The target was a Type I restriction modification DNA specificity domain-containing protein from Bacteroidota.

Target sequence: MKVTLKDIYEIHTGLFARPEKLGDVTYLQARHFDEEGNLVCELEKDLSTSEINPKHILNQGDLLYAAKGNKNFAFLYTEGLVPAVASTSFFVLRPKVNQSIKKVVPEYMLWYLNQPKTMDYLKSMAKGTSMLSISKQTLADLEVEIPVESIQEKIGAINALRKQEKKIIHQLEVLKDQFIQSRLLKVIK

Starting minibinder sequence: SDFKKIWQKYIDKMEKNSELVQSTDDDEDIIEYFNDTSDFRNKFFKELLKDLDEDFDDDDDDDD

A model of the two together, with the target as the first chain:
């Protein structure tokens, strides 16, 4: 079954704010992520929510889409992460409460939005001549394939587990290199 | 759900072998842990492909 993102998500731009030394939520910015959408630094609570509309506070299952510049990726917010607000570097995709559309598994959509084919399509629709960015409308109009829930869950789970596997493989490669370098050093005393 | 448990056991074994490599300075143990890791990764990849073929491959056309 094909639907558009706007059929399943409310989509809006992240909040402009200036982070502080102390706060009660983390202000998520593009610098916190690598090119593949992995968090690459410790997150600190650096934004006060006292004057911020609560709708900007991220909920379990919200997706962030990085649309600005050369970093384009989707990120799935989970409440196991610190409380957070997304910066203007992101569109926030918040699941609609709906009765007419199949349930969408968040991990499936994370996988779908990060597929090279999906990203290539979105980039092909990007506007601008010097700094291309993906518009909210382009994202909202994206057609997505929604299979039955059991297939979505399997795809999402395999993708998440493959990501864990890749981390361990990288660690093992680092260890192998350390072993080789240690043996090379012994040759020269 | 069952495949999630199988995947998790695989991930746990990889993690354990990464720890075992770090726990020794004996060359033969280190080589064995890398070889064991390669072997069970290859086995798991084969089983994953078989499982995906079973789940996504068939139109169910069981006629009575």
């Amino acid at each position: 079954m094909k639907v558009t993102l706007k059929d399943i998500y409310e989509i809006h731009t992240g909040l402009f704010a200036r982070p502080e030394k102390l706060g009660d939520v983390t202000y998520l910015q593009a610098r916190h992520f690598d090119e593949e959408g992995n968090l690459v630094c410790e997150l600190e609570k650096d934004l006060s929510t006292s004057e911020i509309n609560p709708k900007h506070i991220l909920n379990q299952g919200d997706l962030l889409y990085a649309a600005k510049g050369n970093k384009n990726f989707a990120f799935l917010y989970t409440e196991g992460l610190v409380p957070a607000v997304a910066s203007t570097s992101f569109f926030v995709l918040r699941p609609k409460v709906n009765q007419s559309i199949k349930k969408v598994v968040p991990e499936y959509m994370l996988w779908y939005l990060n597929q090279p084919k999906t990203m290539d399509y979105l980039k092909s629709m990007a506007k601008g001549t010097s700094m291309l960015s993906i518009s909210k409308q382009t994202l909202a109009d994206l057609e997505v394939e929604i299979p039955v829930e059991s297939i979505q869950e399997k795809i999402g789970a395999i993708n998440a587990l493959r990501k864990q596997e890749k981390k361990i493989i990288h660690q093992l490669e680092v260890l192998k290199d350390q072993f080789i370098q240690s043996r090379l050093l012994k040759v020269i005393k | 759900s069952d495949f999630k448990k199988i995947w998790q056991k695989y991930i746990d074994k990889m993690e354990k072998n990464s720890e075992l490599v770090q726990s020794t300075d004996d060359d033969e143990d280190i080589i064995e842990y890398f070889n064991d890791t390669s072997d069970f990764r290859n086995k798991f990849f084969k089983e994953l492909l078989k499982d995906l073929d079973e789940d996504f491959d068939d139109d169910d056309d069981d006629d009575d």

Every judgment of binding rests on a predicted interface, so structures and outcomes alike were computed rather than measured.

The first mutant of the binder was Glu15→Arg/Asp55→Glu. Glu15, in helix 1, lay against target Ile168, while Asp55, in helix 2, formed a salt bridge with target Lys154. The pair was predicted to be tolerated, and the starting design remained the baseline. Both new side chains kept those contacts, which may explain the lack of change, although binder Asp51 lost its own bridge to Lys154.

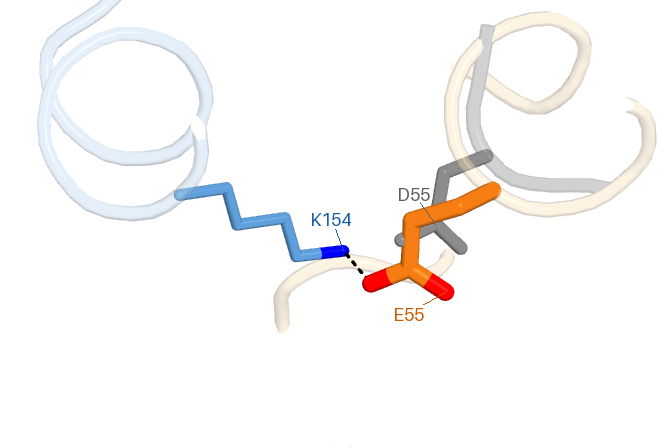
Asp55→Glu beside target Lys154, with the old side chain in gray, the new one in orange and the target in blue. Dashes in these pictures mark polar contacts in a single prediction; the text goes by what most predictions agree on, which may be fewer bonds.

Arg41→Gln/Asp55→Glu combined the same substitution near target Lys154 with replacement of a helix 2 arginine that rested on target Ile169. Predicted affinity was lower, and the mutant was set aside. Gln41 only grazed target Glu165 and Ile169, Glu55 kept its salt bridge without the packing, and binder Phe3 lost contact with Lys154. Looser packing at either site could have contributed.

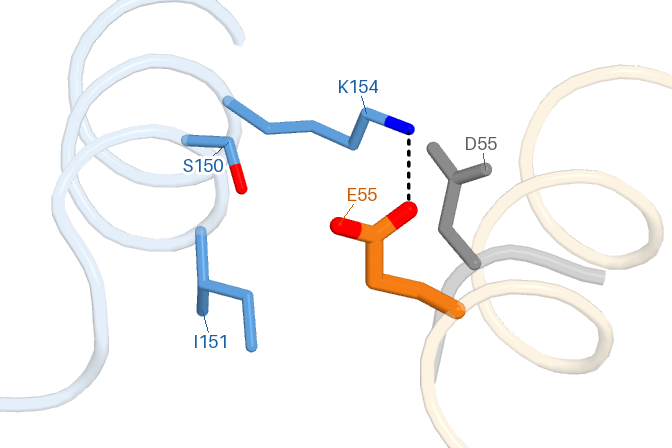
Asp55→Glu with target Ser150, Ile151 and Lys154.

Ser18→Leu replaced a helix 1 serine that hydrogen-bonded to target Gln171 and touched Leu172. The substitution was predicted to be advantageous and entered the baseline. Leu18 gave up the hydrogen bond but packed against target Ile168, Gln171 and Leu172. A larger nonpolar side chain probably suited this mostly hydrophobic stretch better than a hydroxyl, and leucine also favors helices.

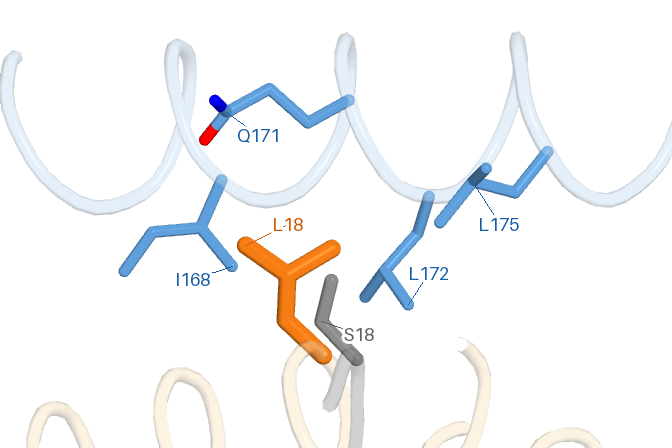
Ser18→Leu among target Ile168, Gln171, Leu172 and Leu175.

In helix 2, Thr37→Val/Asp51→Leu altered a threonine at the edge of target Leu172 and an aspartate paired with target Lys154. Predicted affinity was about the same, so neither substitution was kept. Val37 settled against Leu172, whereas Leu51 found no lasting partner on the target. The added packing may have offset the lost bridge, or neither may have mattered much.

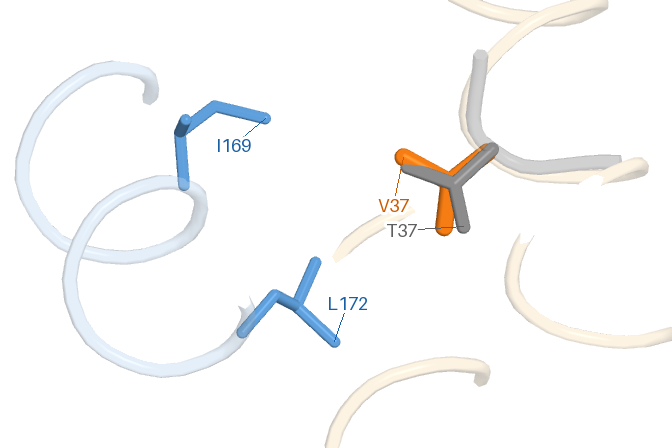
Thr37→Val near target Ile169 and Leu172.

Met14→Lys changed a helix 1 methionine that lay across target Ile168 and Ile169. By the model, this mutant was far less likely to bind, and Met14 was retained. The binder could not be placed reliably on the target, leaving no new contacts to interpret. A plausible cause was the cost of burying a charged amine against hydrophobic side chains.

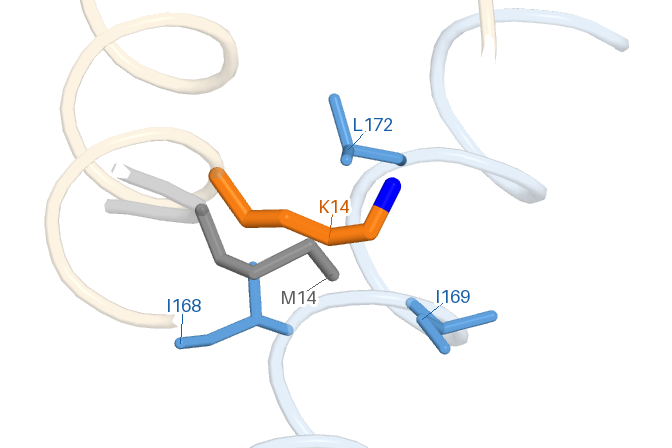
Met14→Lys with target Ile168, Ile169 and Leu172.

Ile11→Leu/Val21→Ile/Gln22→Lys also fell within helix 1. In the baseline, Ile11 touched target Gln164 and Glu165, while Val21 and Gln22 both met target Leu175. The combination was expected to help, and all three substitutions were carried forward. Leu11 additionally reached target Leu161 and Ile168, and Ile21 and Lys22 stayed on Leu175, now joined by binder Leu18. Fuller coverage of the nonpolar face was a likely reason, although no single substitution could be credited.

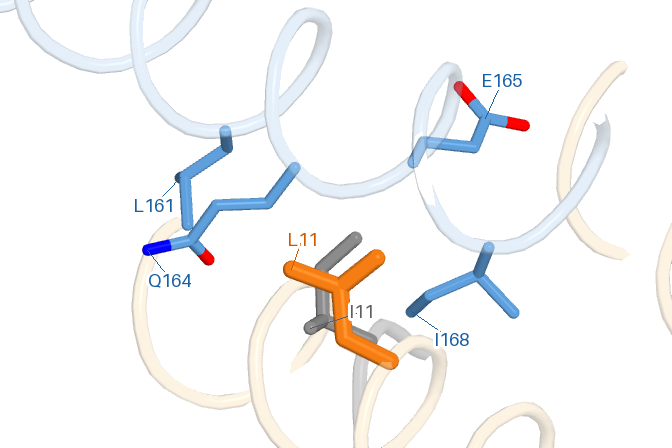
Ile11→Leu among target Leu161, Gln164, Glu165 and Ile168.

Met14→Arg/Leu52→Ala/Phe56→Met spanned both helices and a loop. Met14 now contacted target Glu165 and Ile168, Leu52 brushed target Ile158, and the loop residue Phe56 covered target Ile151, Lys154 and Ile155. The mutant was predicted to be severely damaging and was discarded. Arg14 lay along target Ile168 and Leu172, Ala52 scarcely reached Lys154, and Met56 made no persistent contact. As with lysine, a charge at position 14 may have been poorly accommodated, but losing the aromatic ring at 56 could also have been costly.

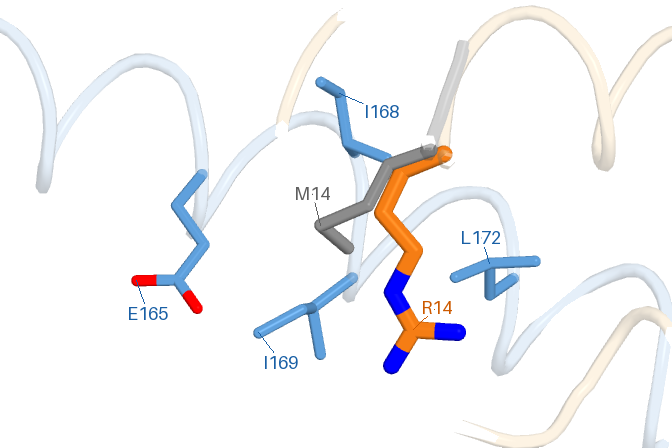
Met14→Arg with target Glu165, Ile168, Ile169 and Leu172.

Glu32→Lys reversed the charge of a helix 2 residue that had no regular contact with the target. It was predicted to be harmless, and the baseline stayed as it was. Lys32 likewise remained clear of the interface, presumably the reason its charge mattered little.

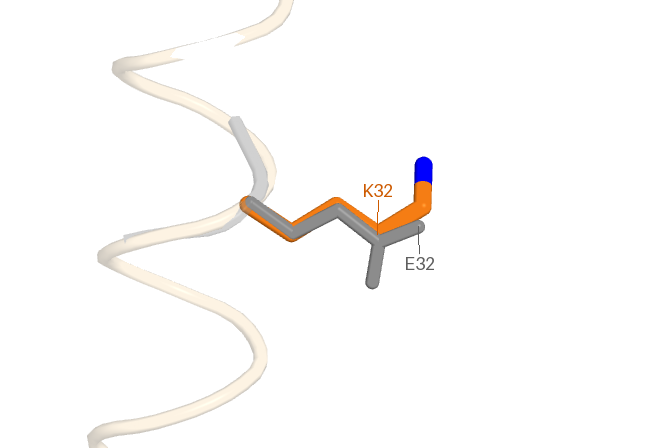
Glu32→Lys, with no target residue near enough to be drawn.

Further work on helix 2 came with Ile31→Ala/Phe34→His. Ile31 sat against target Phe179, and Phe34 against target Leu175 and Lys176. Predicted affinity was higher, and this mutant became the baseline. Ala31 still touched Phe179, while His34 kept Lys176 and met target Leu172 in place of Leu175. Smaller side chains may have fitted more comfortably here, but the contacts did not clearly explain the gain, and the two effects were not separated.

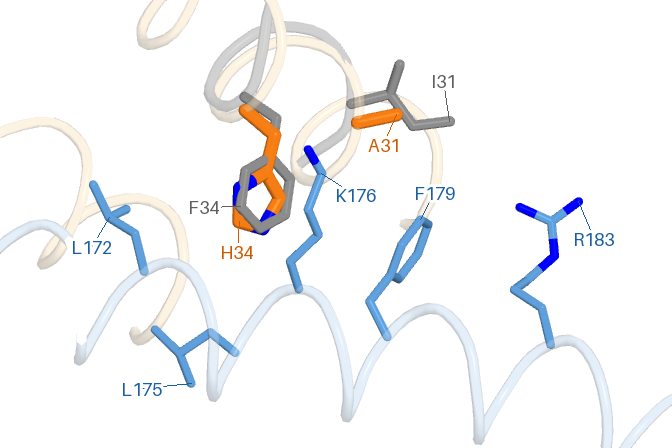
Ile31→Ala/Phe34→His with target Leu172, Leu175, Lys176, Phe179 and Arg183.

Trp7→Tyr/Arg41→Glu replaced a helix 1 tryptophan spread over target Leu161, Arg162 and Glu165, along with the arginine that touched target Ile169 and lay near the like-charged Arg162. The mutant was expected neither to help nor to hurt, and was not adopted. Tyr7 kept Leu161 and Glu165 and hydrogen-bonded to the latter. Glu41 left Ile169 and lay near Glu165, exchanging one potential repulsion for another. Gains and losses may have balanced.

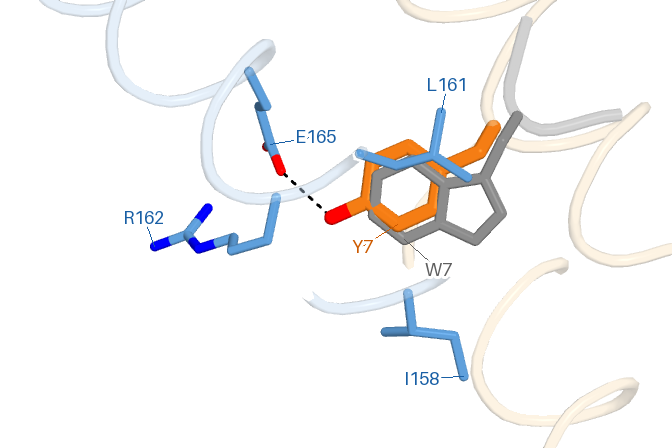
Trp7→Tyr beside target Ile158, Leu161, Arg162 and Glu165.

Asp55→Glu was then made alone, lengthening the side chain that both packed and paired with target Lys154. It was predicted to be tolerated, with no advantage, and Asp55 stayed. Glu55 preserved both interactions, suggesting that either acid served. This pointed to Arg41→Gln as the likelier liability in the second mutant, although the baseline had since changed.

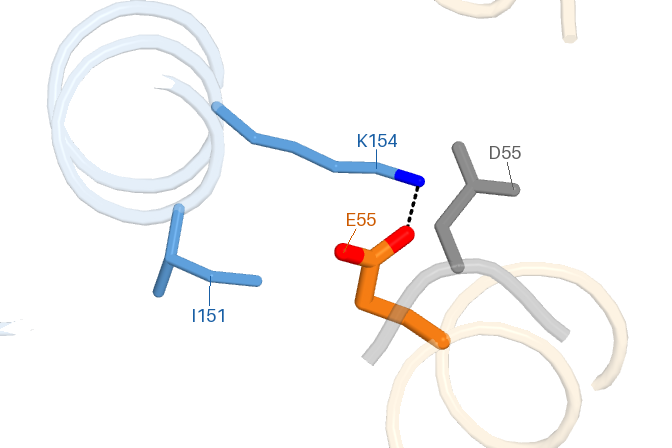
Asp55→Glu next to target Ile151 and Lys154.

In Ala31→Lys/Arg41→His, the outgoing alanine touched target Phe179, and the arginine lay on target Ile169 near Arg162. The pair was predicted to be harmful and was dropped. Lys31 kept Phe179 but brought a positive charge close to target Arg183. His41 exchanged Ile169 for a hydrogen bond to target Glu165, and binder Met14 slipped off target Ile168. Repulsion and reduced packing were both plausible causes, though the loss of Ile169 had been tolerated in the Glu41 mutant.

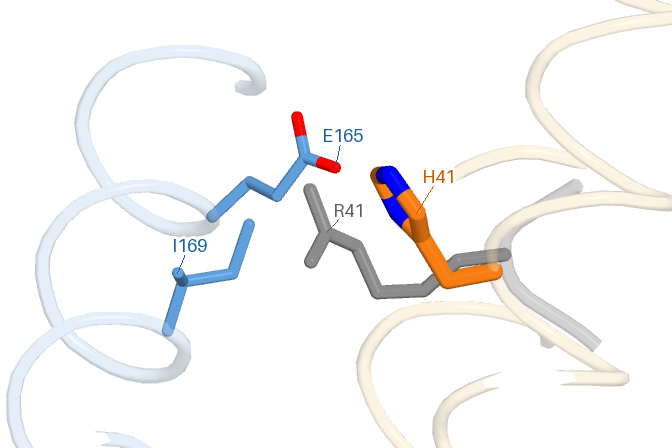
Arg41→His with target Glu165 and Ile169.

Asp51→Asn neutralized an acid that formed a salt bridge with target Lys154. By the model, binding was about as likely as before, and the baseline stood. Asn51 had no stable target contact, and binder Asp55 traded its own bridge for a backbone hydrogen bond, but binder Asp59 now paired with Lys154. The acid-rich end of the binder appeared able to supply alternative partners.

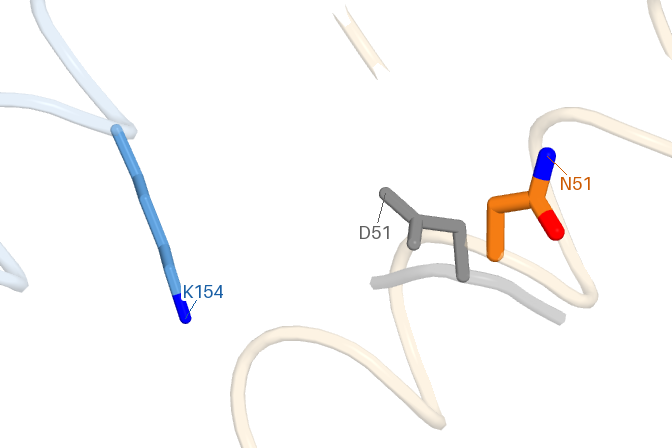
Asp51→Asn near target Lys154.

Phe3→Ala/Leu18→Ile/Asp55→Gly affected Phe3, which lay against target Lys154, Ala157 and Ile158 from the start of helix 1; Leu18, on target Gln171 and Leu172; and Asp55, paired with Lys154. Predicted affinity was far lower, and none of the substitutions was kept. Ala3 no longer engaged the target, Gly55 offered only a backbone hydrogen bond, and binder Asp51 also lost its bridge. Ile18 retained the contacts of leucine and added target Leu175. The losses around Lys154 therefore seemed the likelier cause, although the effects were not isolated.

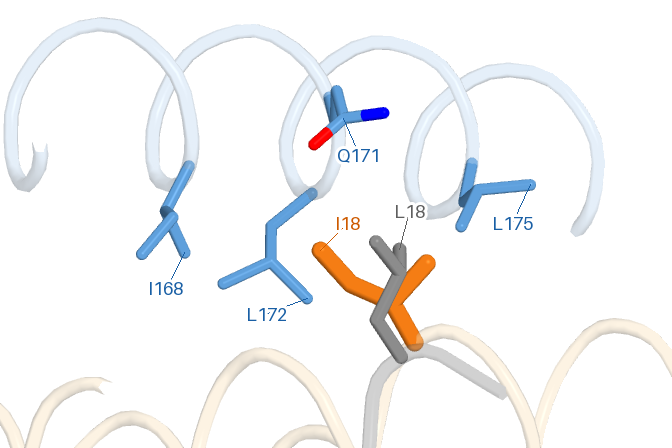
Leu18→Ile among target Ile168, Gln171, Leu172 and Leu175.

Lys4→Met/Asp27→His replaced a helix 1 lysine in marginal contact with target Ala157 and Leu161, and a helix 2 aspartate that touched target Phe179 and formed salt bridges with Arg183 and Lys186. The changes were expected to hurt, and the baseline was retained. Met4 packed against target Ala157, Ile158 and Leu161, but neighboring binder Phe3 lost target Lys154 and Ala157. His27 kept the partners of the aspartate and hydrogen-bonded to Lys186, without the salt bridges. Lost charge pairing, disturbance of Phe3, or both may have outweighed the new packing.

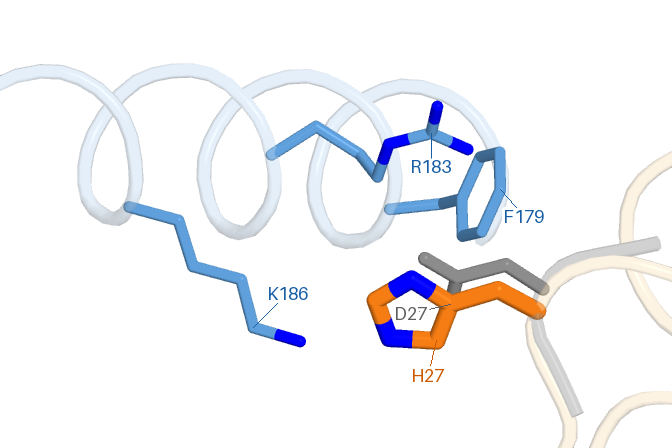
Asp27→His with target Phe179, Arg183 and Lys186.

The best design overall thus carried Ile11→Leu/Ser18→Leu/Val21→Ile/Gln22→Lys/Ile31→Ala/Phe34→His. Its interface was modelled with confidence, and its predicted affinity was far higher than that of the starting design.

Final minibinder sequence: SDFKKIWQKYLDKMEKNLELIKSTDDDEDIAEYHNDTSDFRNKFFKELLKDLDEDFDDDDDDDD

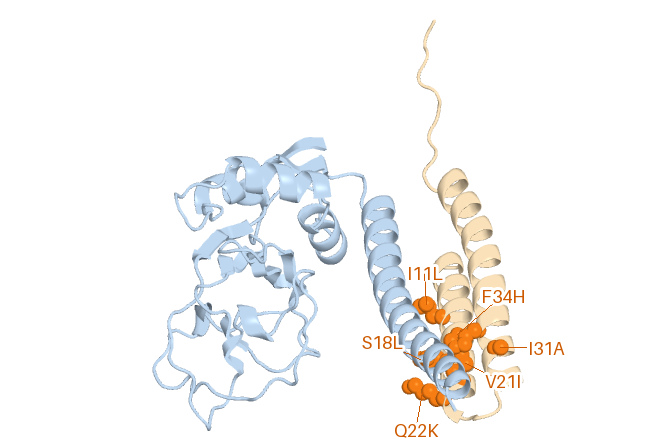
The whole final complex, with the target in pale blue, the binder in pale orange and the side chains that differ from the start as orange spheres.

Taken together, the predictions favored a binder that covered the hydrophobic helical face of the target and placed acids by the basic residues at either end. In helix 1, this meant aromatic side chains at positions 3 and 7, against target Ile158 and Leu161, followed by nonpolar Leu11, Met14, Leu18 and Ile21 along target Ile168, Ile169, Leu172 and Leu175. Leucine at 18 was the only gain traced to a single substitution. In helix 2, the predictions favored Asp27 opposite target Arg183 and Lys186, Ile30 and a small Ala31 on target Phe179, and His34 beside target Leu172 and Lys176. No mutant lacking Arg41 improved on its baseline. Near the C-terminus of the binder, Phe56 covered target Ile151, while the choice of acid for target Lys154 appeared flexible.

The clearest feature to avoid was a positive charge at binder position 14. On the weaker evidence of combined substitutions, the predictions also disfavored removing the rings of Phe3 or Phe56, losing the acid at 27, or placing a lysine at 31 near target Arg183.